# Side-chain swaps in a minibinder against an HDOD domain-containing protein

The target was an HDOD domain-containing protein from Gammaproteobacteria.

Target sequence: QVLALQLFREVCAPEPDFVRIESIITQDVALSYKLLRFVNTQITTLEVEISSFRQALIYLGQDKLKQFVSLVVASYISSNKPR

Starting binder sequence: SPSYKEMVIEFQRNLMASGYSPATTYSITARLLRMLIEAAKEEGASEEDIEELEELLEAAEEKAEENQ

Computed backbone of the complex, before any changes:
Amino acid sequence: QVLALQLFREVCAPEPDFVRIESIITQDVALSYKLLRFVNTQITTLEVEISSFRQALIYLGQDKLKQFVSLVVASYISSNKPR
Amino acid sequence: SPSYKEMVIEFQRNLMASGYSPATTYSITARLLRMLIEAAKEEGASEEDIEELEELLEAAEEKAEENQ
């Protein structure tokens, strides 16, 4: 999907535009759901609740966002694998 | 700005850290590079940029076979 490639290139840019990244993710219900699931796997304490995409992006930072997007791209490319 | 090589290395690191095998990682990398090359050609990227991507593709394909 073109959106997955656009997301990958934006996140890997030297200074990513997080507003644009948020826009791309929130336009796609499946991406939004995957992001929230990914963020919840990163939470090691019960004191932090992430319930909005803005909070998720802020919590992750660029490095973890790159990891998330890499997995999304890999999943898209691997059409023969269950999601 | 990071080079294509740096983008690919980080992509592969992220996949392996998430549990992908080397063989799968290199195979997925090759497919990503084919998509990037197609997009770069459509956007009118320089011959130098396309050659760099094609070299990375060849390396990924070779490593995918070595790890089967």

All structures and binding effects were computed rather than measured.

## Trial 1: N14Y + L15M

In the N14Y + L15M variant, the binder's predicted hold on the target was weaker than the starting design's. In binder helix 1, tyrosine reached target K66 but gave up the asparagine's hydrogen bond to target S70. Methionine kept the leucine's contact with target A74 but lost S70. The starting sequence remained the working design.

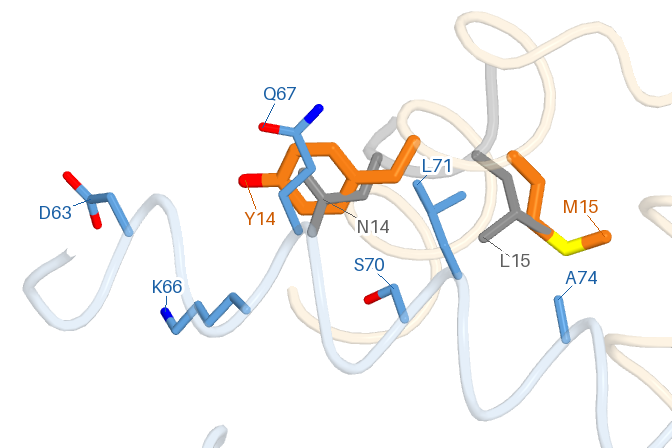
N14Y + L15M near target K66, S70 and A74, with old side chains gray, new ones orange and target residues blue. Throughout, dashed lines are the polar contacts of just the one model drawn; the text goes by what most predictions agree on, which may be fewer bonds.

## Trial 2: F11L + S18L

The modelled interaction of the F11L + S18L variant lost strength against the working design. Binder F11, in helix 1, had rested against target F8, S70 and V73, and the smaller leucine no longer reached V73. S18L replaced a hydrogen bond to target Q67 with packing alone. Either loss could have contributed.

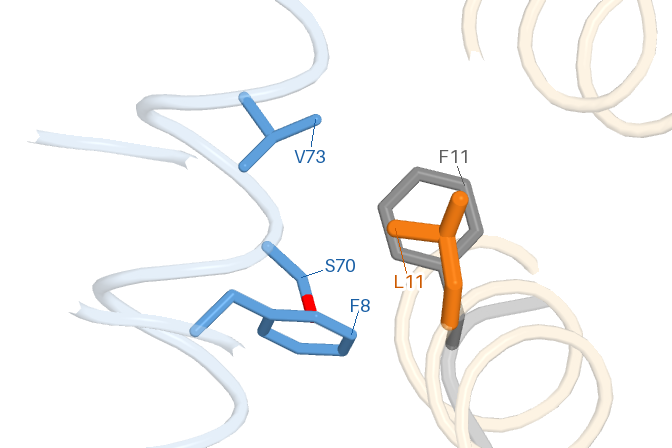
F11L beside target F8, S70 and V73.

## Trial 3: I28L + E43R

With I28L + E43R, the binder was predicted to bind more loosely. In binder helix 2, leucine kept the isoleucine's contact with target I77 but lost A74. E43R turned a salt bridge with target R9 into a meeting of positive charges, a likely source of repulsion.

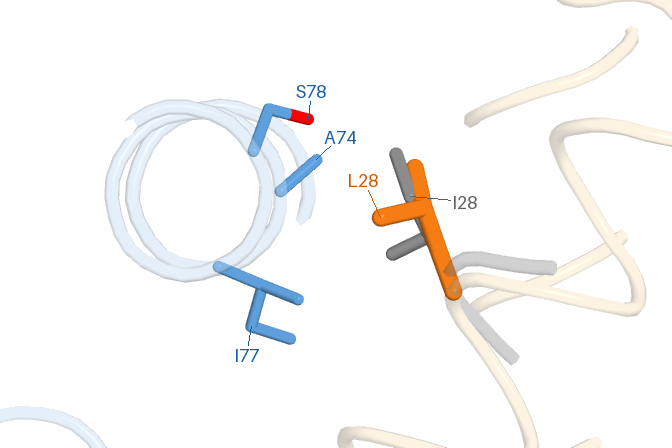
I28L beside target A74, I77 and S78.

## Trial 4: L15F + L36E

L15F + L36E rendered the binder far less sticky toward the target in the prediction. Phenylalanine stayed on target A74 while exchanging S70 for L71. In binder helix 2, glutamate kept the leucine's contact with target L5 but lost R9, forming no salt bridge despite their opposite charges. An unpaired charge beside a hydrophobic residue may have been costly.

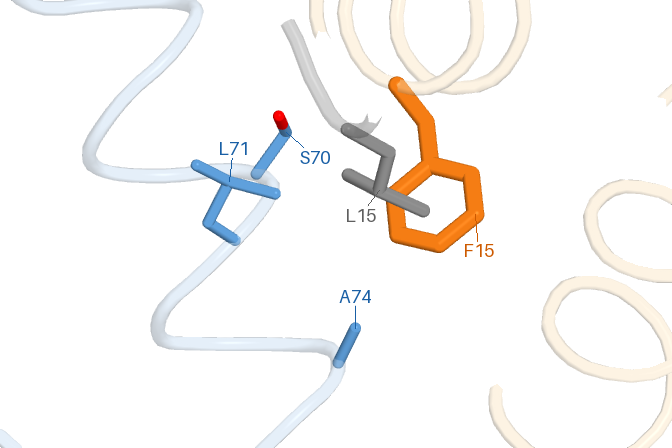
L15F beside target S70, L71 and A74.

## Trial 5: L15P + S18T

After L15P + S18T, the binder was expected to hold the target far more loosely than the working design did. Binder L15 had touched target S70 and A74, and binder S18 had hydrogen-bonded to target Q67, but the variant could not be placed reliably. Proline lacks a backbone amide hydrogen and plausibly disrupted helix 1.

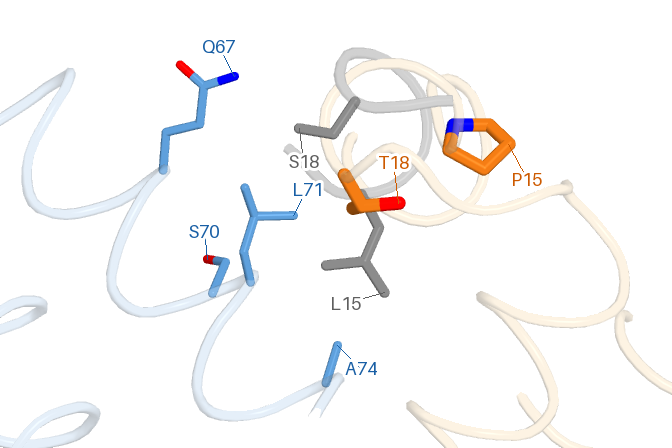
L15P + S18T laid onto the earlier design's pose, near target Q67, S70, L71 and A74.

## Trial 6: M7L + F11E

In the M7L + F11E variant, the computed hold was far weaker, and no dependable binding arrangement emerged. Both original helix 1 side chains had leaned on target F8, with the methionine also reaching target C12. A carboxylate probably suited this largely nonpolar patch poorly, although M7L may have contributed.

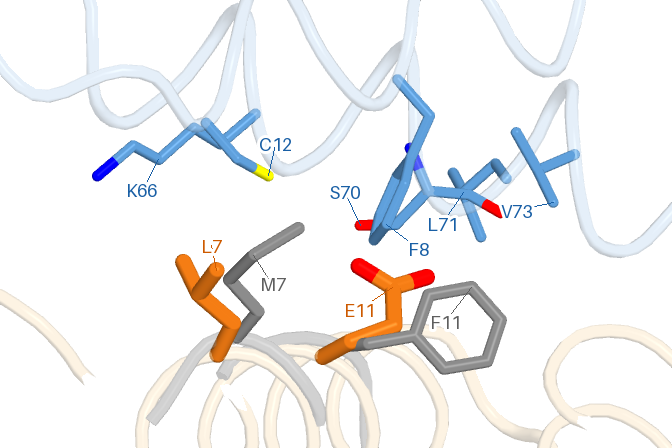
M7L + F11E laid onto the earlier design's pose, near target F8, C12 and V73.

## Trial 7: P22L + I28F

The predicted interaction of the P22L + I28F variant gained strength, and both helix 2 swaps entered the working design. Phenylalanine preserved the isoleucine's packing against target A74 and I77 and extended it to S78. Binder position 22 made no consistent target contact in either form, though leucine might have steadied the helix, so neither swap could take sole credit.

Elsewhere, binder P2 shifted from target P14 to C12 and A13. Binder N14 lost its hydrogen bond to target S70, suggesting that this bond was dispensable.

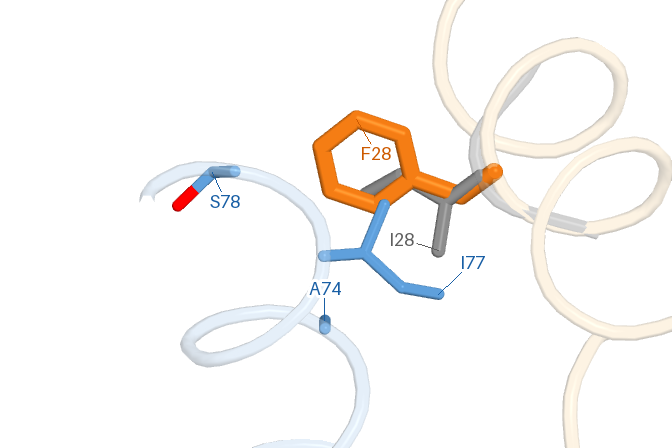
I28F beside target A74, I77 and S78.

## Trial 8: E10D + E43Y

With E10D + E43Y, the binder was predicted to bind far more loosely than the working design, and its placement was uncertain. Binder E10, in helix 1, had lain against target K66, while binder E43 had paired with target R9. Shortening one acid and removing the other may have compromised both contacts with these basic residues.

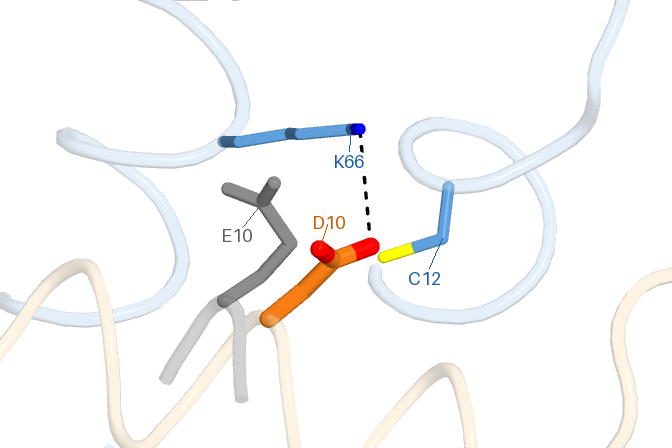
E10D beside target C12 and K66.

## Trial 9: F11H + R31M

F11H + R31M left the modelled binder far less sticky, without a trustworthy bound structure. Histidine offered a smaller, more polar ring for the patch around target F8. Binder R31, in helix 2, had hydrogen-bonded to the backbone of target I77 and N80, which a methionine side chain cannot do.

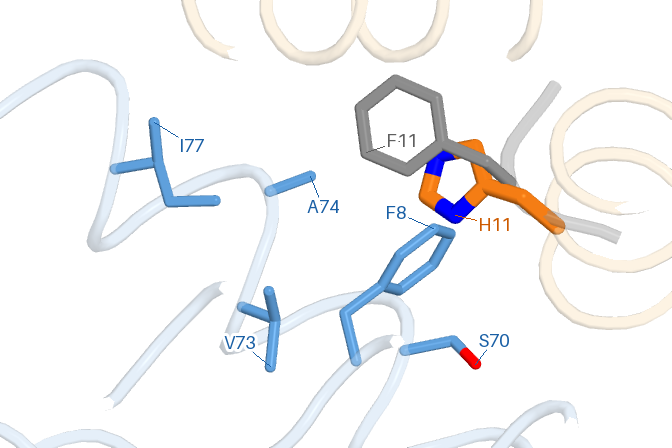
F11H beside target F8, S70 and V73.

## Trial 10: P2E + F11L

After P2E + F11L, the binder was expected to hold on far more loosely, and its contacts could not be assigned. Binder P2, in the N-terminal loop, had touched target C12 and A13, a surface with no charge to complement glutamate. F11L had allowed a defined complex in trial 2, so it probably did not explain the whole effect.

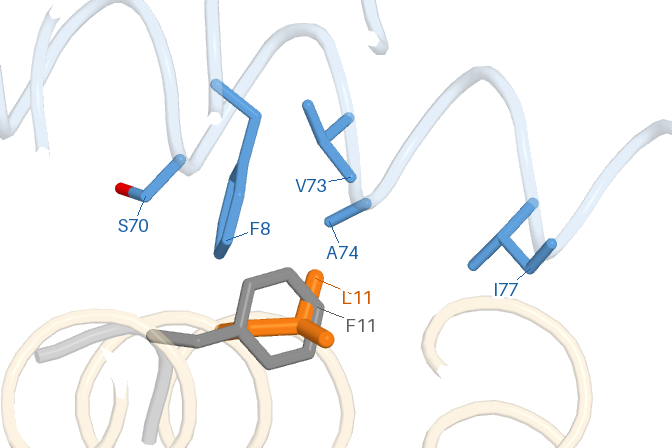
F11L beside target F8, V73 and I77.

## Trial 11: Y20W + F28R

In the Y20W + F28R variant, the predicted hold was far weaker. Tryptophan, in the loop after binder helix 1, firmed up the tyrosine's faint contact with target L71 and A74. Arginine, however, lost target I77 and only grazed A74, S75 and S78. The loss of aromatic packing there plausibly outweighed any gain in the loop.

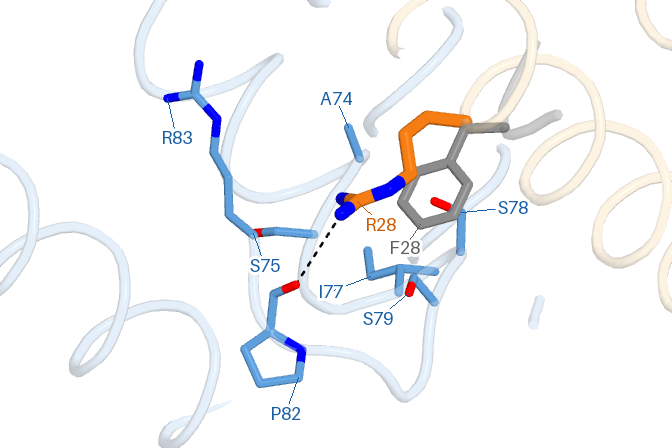
F28R beside target A74, S75, I77 and S78.

## Trial 12: R31Y + L36W

The computed interaction of the R31Y + L36W variant lost much strength, and the binder found no convincing position. Tyrosine was unlikely to reproduce the arginine's hydrogen bonds to the backbone of target I77 and N80. Tryptophan may also have been too bulky where leucine had met target L5.

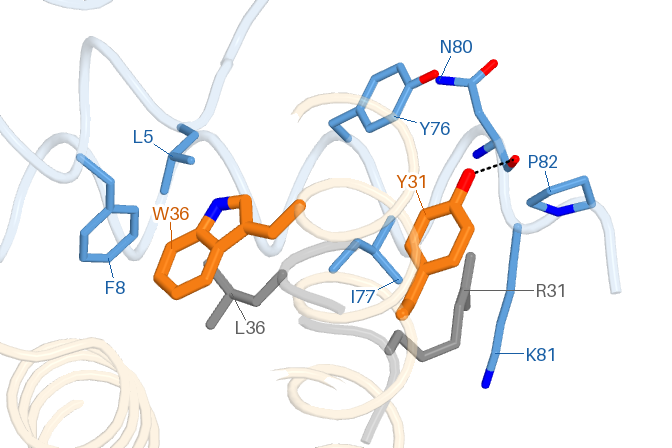
R31Y + L36W near target L5, I77 and N80.

## Trial 13: E6Y + E62R

With E6Y + E62R, the binder was predicted to bind more tightly, and both swaps joined the working design. Binder E6, in helix 1, had made no lasting target contact, whereas tyrosine packed against target C12 and hydrogen-bonded to K66, a combination suited to a ring bearing a hydroxyl. Position 62, in binder helix 3, had no stable target contact before or after, but an indirect effect of its charge reversal could not be excluded.

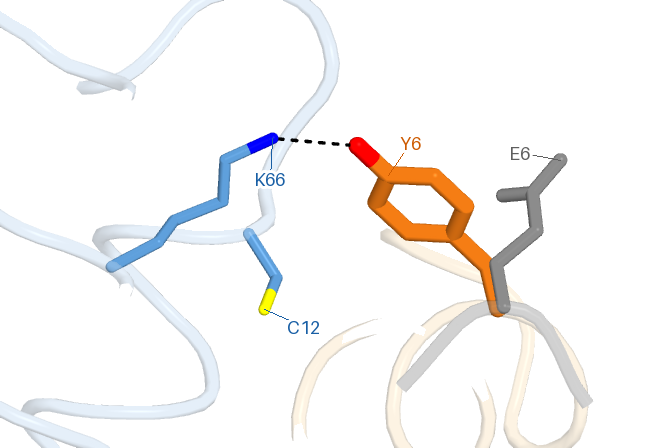
E6Y beside target C12 and K66.

## Trial 14: R31S + L32A

R31S + L32A made the modelled binder far less sticky than the working design. Serine still touched target I77 but lost the arginine's backbone hydrogen bonds and its packing along target loop residues K81 and P82, probably for lack of reach. Next to it in helix 2, alanine settled against target F8, where leucine had only brushed target L5, F8, V73 and I77.

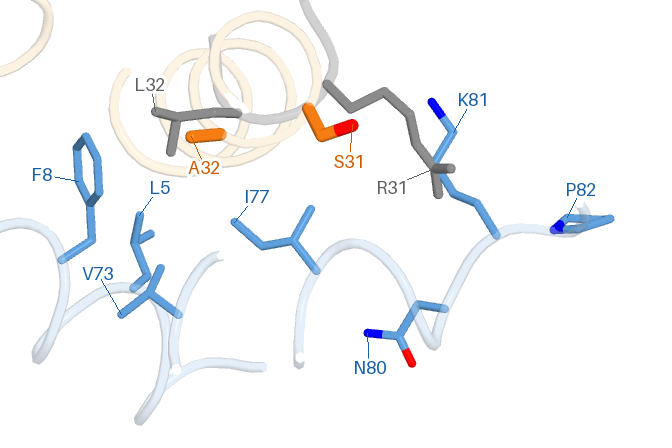
R31S + L32A near target F8, I77, N80, K81 and P82.

## Trial 15: P2Y + R31N

After P2Y + R31N, the binder was expected to hold the target far more loosely. Tyrosine kept the proline's contacts with target C12 and A13 and traded R9 for P14. Asparagine, like serine, retained only packing on target I77, suggesting that a short hydrogen-bond donor could not stand in for arginine.

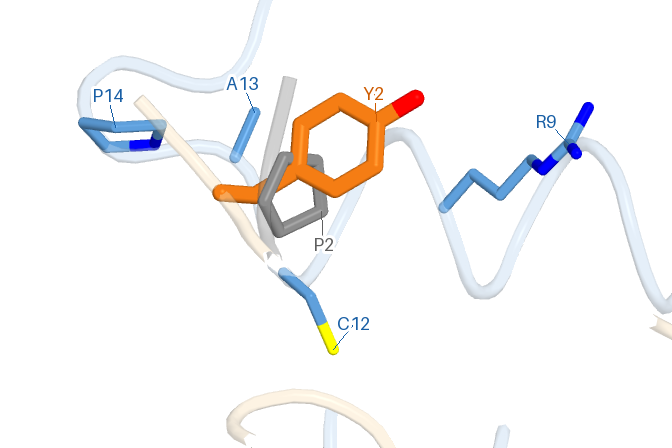
P2Y beside target R9, C12, A13 and P14.

## Trial 16: R31Y + L36K

In the R31Y + L36K variant, the computed hold was far weaker, and the binding geometry was unresolved. The arginine that had bonded to the target backbone was again absent. Lysine also put a positive charge where leucine had met target L5, possibly within repelling distance of target R9.

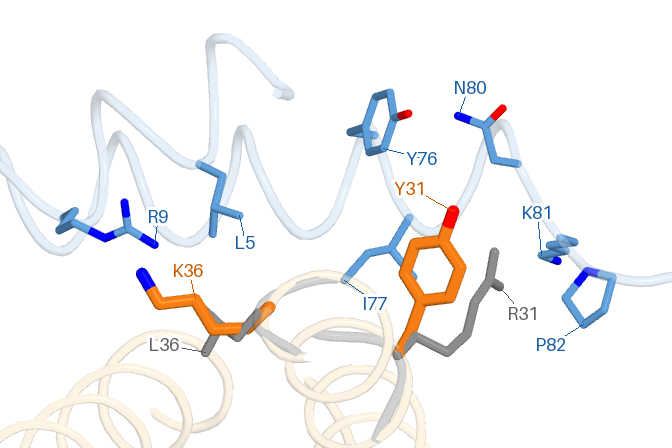
R31Y + L36K laid onto the earlier design's pose, near target L5, R9, I77 and N80.

## Trial 17: F11T + L36V

The predicted interaction of the F11T + L36V variant lost much strength against the working design, and no reliable complex formed in the model. Both swaps introduced smaller, β-branched residues, which are less suited to helices. They may also have left gaps where phenylalanine had met target F8, S70 and V73 and leucine had met target L5.

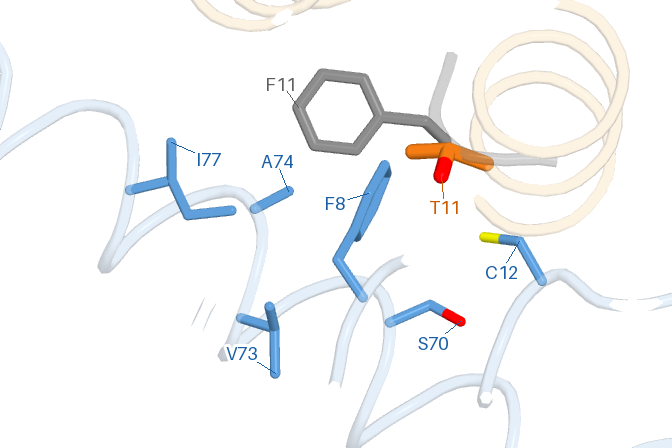
F11T beside target F8, S70 and V73.

## Final design: E6Y + P22L + I28F + E62R

The best design carried the swaps from trials 7 and 13 and was predicted to bind far more tightly than the start, with a confidently modelled interface.

Final binder sequence: SPSYKYMVIEFQRNLMASGYSLATTYSFTARLLRMLIEAAKEEGASEEDIEELEELLEAAERKAEENQ

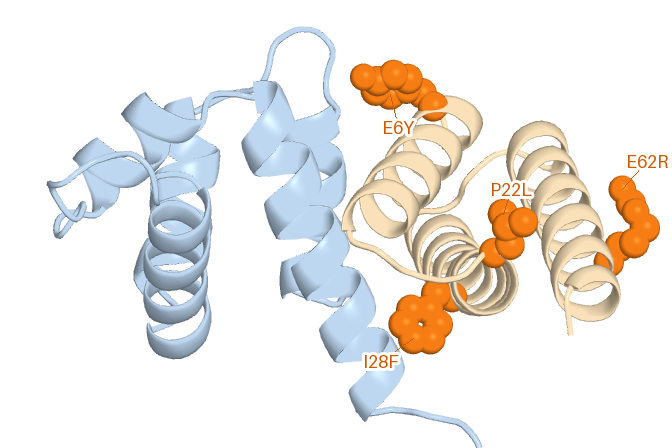
The final complex, with the target pale blue, the binder pale orange and the E6Y + P22L + I28F + E62R side chains as orange spheres.

## What the predictions favored

Because every trial paired two swaps, preferences at single positions were inferences. The predictions favored a hydrophobic face on binder helices 1 and 2, with phenylalanine at position 11 against target F8, S70 and V73, and another at position 28 across target A74, I77 and S78. Binder M7, L15, M35 and L36 supplied the surrounding nonpolar packing, joined by P2 in the N-terminal loop.

Around this face, they favored polar side chains long enough to reach their partners. Binder R31 bonded to the backbone of target I77 and N80, and binder Y6 engaged target C12 and K66. Glutamates at binder positions 10 and 43 formed salt bridges with target K66 and R9, respectively.

The changes to avoid, on these predictions, were smaller or more polar residues at binder position 11, replacement of arginine at 31, and charge at 11, 28 or 36. Also disfavored were proline within helix 1, a positive charge facing target R9, and every tested departure from leucine at binder positions 15 and 36.